Researcher: A tyrosine on one of the target's helices lies between two helices of our 73-residue minibinder. The target is an HTH hxlR-type domain-containing protein from Actinomycetes.

Target sequence: MDVRQHIAGISQKMLSQYLKSLVRYGLVERLVEPTVPPQVTYSLTPLGQSLAQQLCALLGWFSANTSALEAARQRYDGADSLDR

Starting binder: SKILVAIFKLVLIVLIKEFESSESEDLSELLEEMTSFMEKVENGELTDEEEIMDKAIDLMMKAGKVYEKIKNQ

Predicted starting complex, target first:
């Protein structure tokens, strides 16, 4: 499991469970090479890459709009505290 | 919030795949925070809807910043 061995910040158990779900939905493919020992690799399917593009755009939206979101929340919370 | 956790799982996997060769302390910290949040929601340790939404928004803002920082380097 090359991906899980190189990523700090997530347990191997959690990563394995998430990858299994993605394989089940056809977003990721699992490839087993019949070497000794067997080598397992994971890669995005075309459907998975399409979804990844949308999620990257969503992350970009949050990056671009952090100040607006924080200002709106602060304005709401400030109005609520002035509401008697 | 099953849908919110599902979205976070997908975002987490995208970040891992997009930056699998990157060595970033910010990414590692983010992944730990996202994993902890998802577990608490799934386990019922975090149930207050306002608290869940606030944390979800904060994590998505942090994820956006981490994504753009690594992408631009």

Modeller: That tyrosine is the target's Y18. All the structures and binding effects here are computed, not measured.

Researcher: Would T35S, in binder helix 2, weaken or strengthen binding?

Modeller: Probably neither. Threonine rests against target M14, while serine meets I10 and hydrogen-bonds to Y18. The exchange seems to even out, so T35 stays.

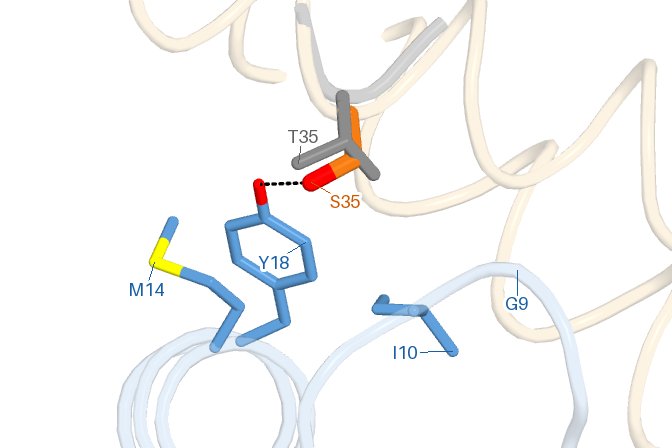
T35S near target G9, I10, M14 and Y18, with the old side chain gray, the new one orange and target residues blue. These views use one predicted model apiece and draw its polar contacts as dashes; a bond that most other predictions lack is treated as absent in the text.

Researcher: Does E32K, in the same helix, retain less affinity?

Modeller: No, predicted affinity is about the same. Lysine still lies against target G9, though glutamate's backbone hydrogen bond to it disappears. Reversing the charge brings no advantage, and E32 remains.

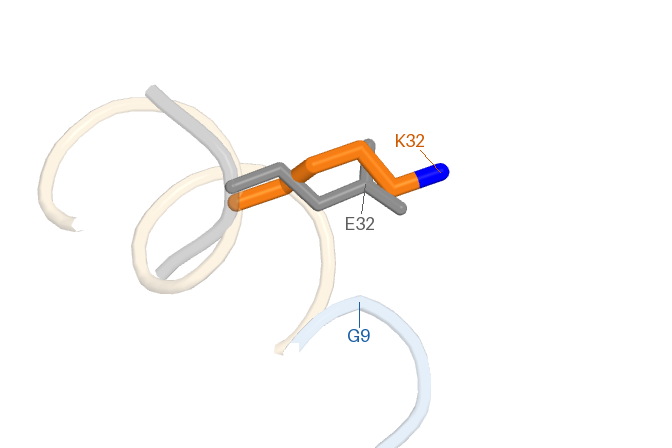
E32K beside target G9.

Researcher: Does M38I, further along helix 2, make a better binder?

Modeller: Yes, by prediction, and it becomes the baseline. Both side chains touch target Y18, and binder K9 now reaches target S21. The stiffer, branched isoleucine may sit more steadily against the ring.

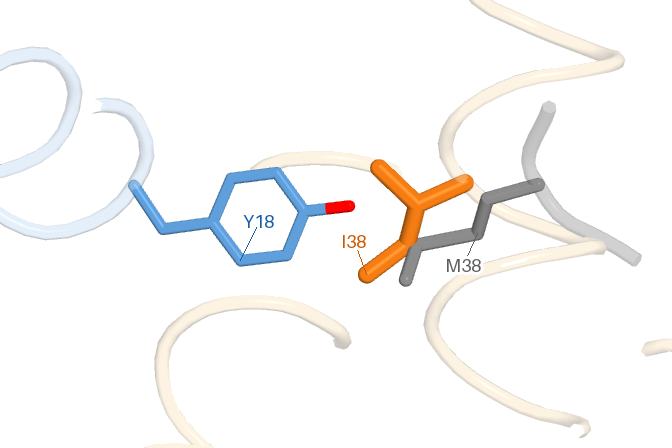
M38I beside target Y18.

Researcher: Which way, if any, would A63L in helix 3 move binding?

Modeller: Sharply downward, in the model, so A63 stays. Leucine only grazes target L59, as alanine does. Binder L31 gains target I7, but binder K9 loses S21, hydrogen bond included, and L22. The extra bulk may shift the binder's helices.

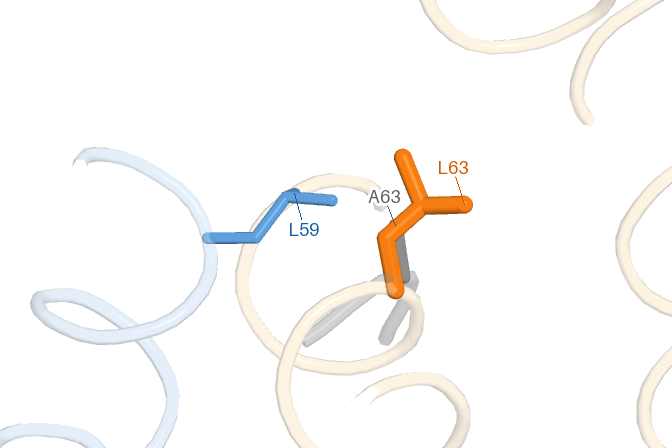
A63L near target L59.

Researcher: Would L10F, in helix 1, bind more weakly or more strongly?

Modeller: More strongly, most likely. Leucine touches target L22, L51 and L55; phenylalanine keeps these and adds L27, L44, G48 and A52, apparently filling a hydrophobic pocket. Binder D54 also gains a salt bridge to target R73, while binder K9 lets go of S21 and L22. F10 joins the baseline.

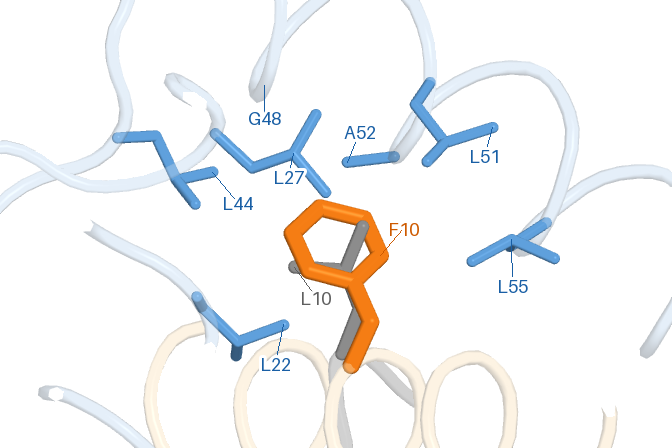
L10F among target L22, L27, L44, G48, L51, A52 and L55.

Researcher: Does I13V+D54A, in helices 1 and 3, give up affinity?

Modeller: No, computed affinity is about level. Valine keeps isoleucine's contacts with target L19 and L22. Alanine loses the R73 salt bridge, binder I57 leaves target F62, and binder T35 meets target M14. The bridge looks dispensable, though the pair could hide offsetting effects. Neither change is kept.

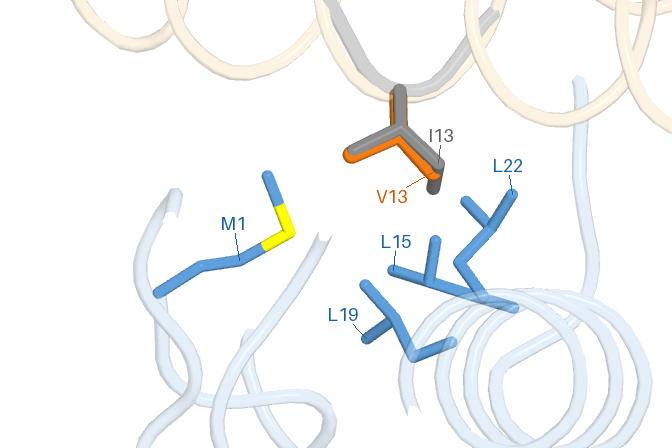
I13V near target M1, L15, L19 and L22.

Researcher: Does M61I, in helix 3, improve the binder?

Modeller: No, it is predicted to be much the same. Isoleucine retains methionine's contacts with target T66 and L69 but misses E70, suggesting that the extra reach matters little. M61 stays.

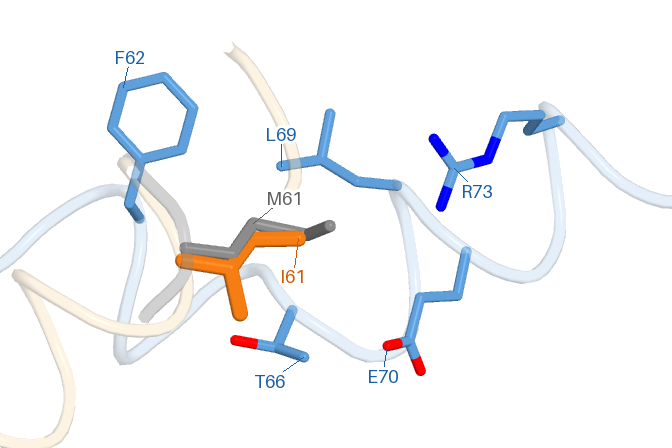
M61I near target F62, T66, L69, E70 and R73.

Researcher: Where would A6L, early in helix 1, take binding?

Modeller: Upward, the prediction says. Alanine merely brushes target L22, whereas leucine leans on Y25, probably burying more nonpolar surface. Binder T35 also meets target M14, but it does so in candidates that gain nothing. L6 enters the baseline.

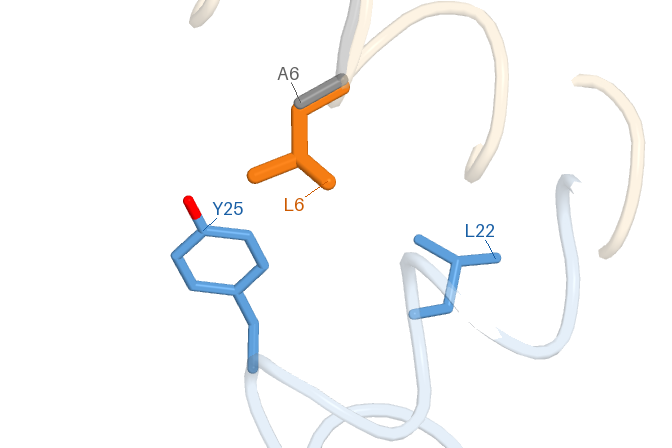
A6L near target L22 and Y25.

Researcher: Weaker or stronger with K17M+I70L?

Modeller: Stronger, most likely, and both are carried forward. In helix 1, lysine hardly reaches target M1, while methionine settles against M1 and the strand residues Y42, S43 and L44. Binder I13 gains M1 too. In helix 3, neither residue at position 70 has a lasting target contact. An uncharged, flexible M17 is the plausible cause, but no candidate separates the two.

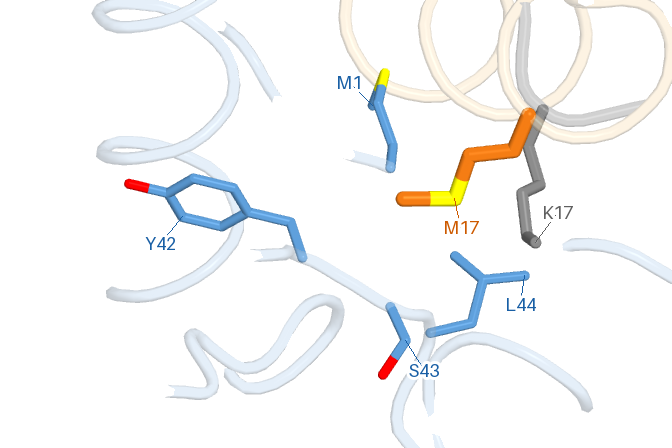
K17M near target M1, Y42, S43 and L44.

Researcher: Does K65S, in helix 3, retain less affinity?

Modeller: No, about as much is expected. Lysine lies against target T66, and serine only skims S63, so this contact seems to contribute little. The baseline keeps K65.

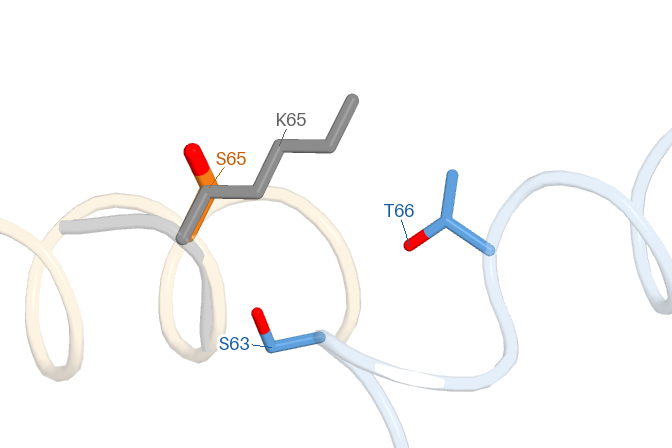
K65S near target S63 and T66.

Researcher: Does K9F, in helix 1, make a better binder?

Modeller: No, a far worse one by prediction, and it is dropped. Lysine touches target Y18; phenylalanine adds I10, L15, L19 and L22. Binder V5, L12 and I13 find new partners too, but binder L6 loses Y25, F10 loses L27 and L12 loses I10. The ring may wedge helix 1 out of position, so more contacts need not mean a better fit.

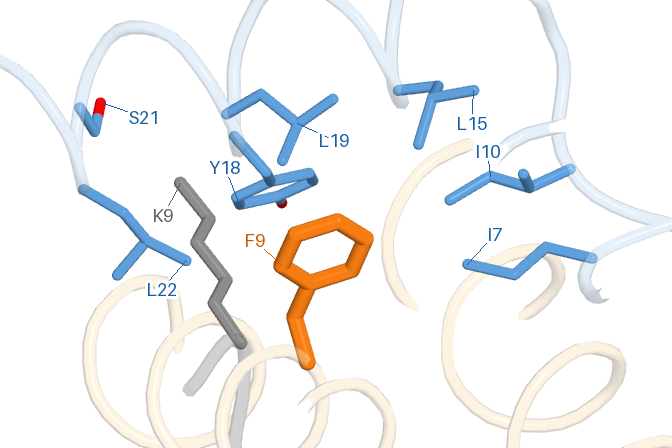
K9F among target I7, I10, L15, Y18, L19, S21 and L22.

Researcher: In what direction would L6V move binding?

Modeller: Modelled binding stays put, and L6 remains. Valine reaches target Y25 as leucine does, so either seems large enough to make the contact that alanine misses.

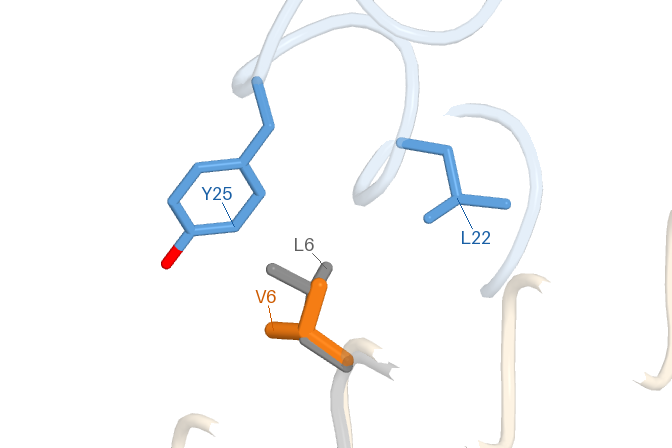
L6V near target L22 and Y25.

Researcher: Would I16V, in helix 1, be weaker or stronger?

Modeller: Probably about equal. Both side chains touch target M1 and I7, so isoleucine's extra carbon appears unnecessary. The baseline is unchanged.

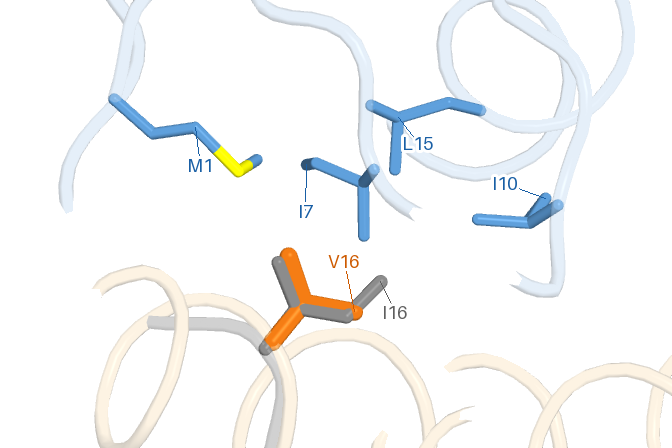
I16V near target M1, I7, I10 and L15.

Researcher: Does E20M, in the loop after helix 1, lose affinity?

Modeller: No, predicted affinity holds level. Glutamate grazes target M1 and Q5, and methionine makes fuller contact with M1. A contact between flexible segments may be worth little. E20 stays.

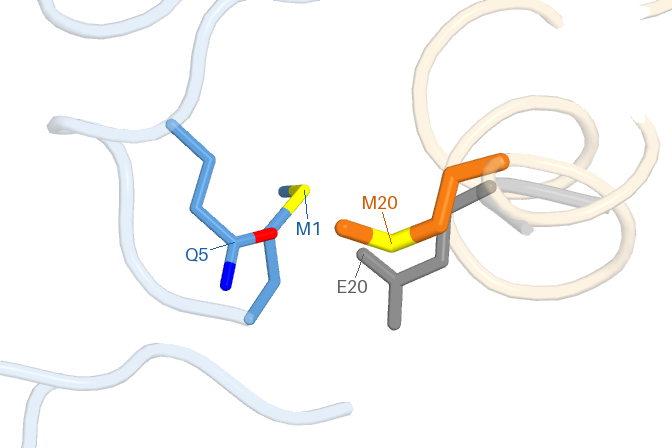
E20M near target M1 and Q5.

Researcher: Does K9S make a better binder?

Modeller: No, it is predicted to be far worse, so K9 stays. Serine still touches target Y18, and binder L31 gains I7, but binder L12 loses I10, I13 loses M1 and S28 loses A8. With both a small residue and an aromatic one faring badly, lysine's long, flexible chain or its charge may help seat the helix. The contacts don't say which.

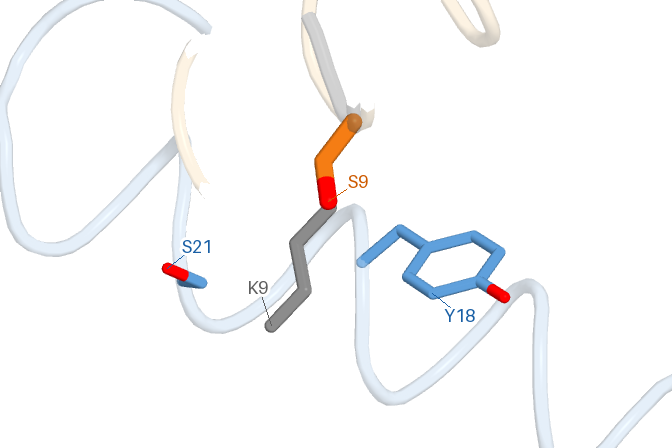
K9S near target Y18 and S21.

Researcher: Which way would L12R, in helix 1, move binding?

Modeller: Steeply downward, in the prediction, and it is set aside. Leucine sits against target I10 and Y18; arginine keeps Y18 but trades I10 for I7. Binder E20 gains target H6, yet binder I13 and I16 lose M1, and S28 loses A8. A bulky charged group in this nonpolar spot probably unsettles the target's N-terminal stretch.

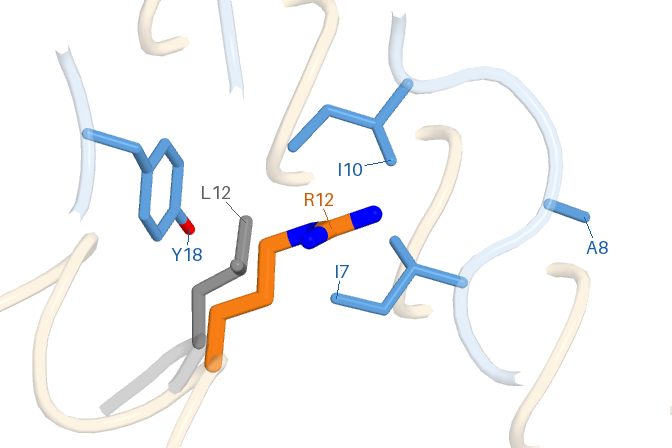
L12R near target I7, A8, I10 and Y18.

Researcher: Which design is best overall?

Modeller: The one carrying A6L+L10F+K17M+M38I+I70L. It is predicted to bind far better than the start, with a confidently modelled interface.

Final binder: SKILVLIFKFVLIVLIMEFESSESEDLSELLEEMTSFIEKVENGELTDEEEIMDKAIDLMMKAGKVYEKLKNQ

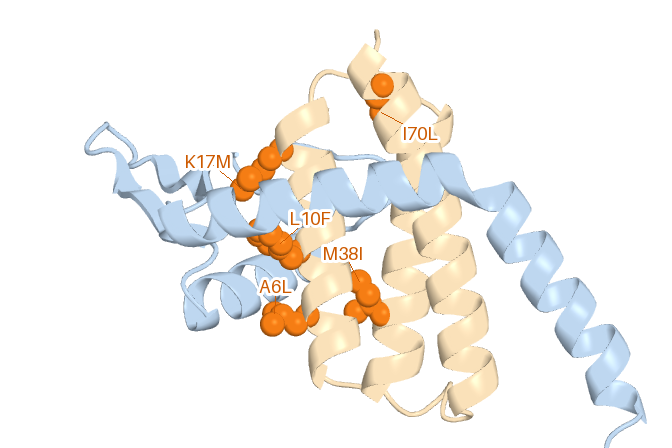
The final complex, with the target pale blue, the binder pale orange and side chains that differ from the start as orange spheres.

Researcher: What does this target want from a binder?

Modeller: The predictions favor a largely hydrophobic helix 1. They support phenylalanine at binder position 10 for the pocket around target L22, L44 and L55, leucine or valine at 6 for Y25, and probably methionine at 17 for M1 and the strand. Around target Y18, they favor lysine at binder position 9, leucine at 12 and isoleucine at 38.

Helix 3 covers target L59, F62 and T66 and forms salt bridges to R73, but tolerates the changes at binder positions 61 and 65. The binder's 16, 20, 32 and 35 also accept the substitutions tried. The predictions argue against phenylalanine or serine at 9, arginine at 12 and leucine in place of the small A63, each of which costs contacts elsewhere in the interface.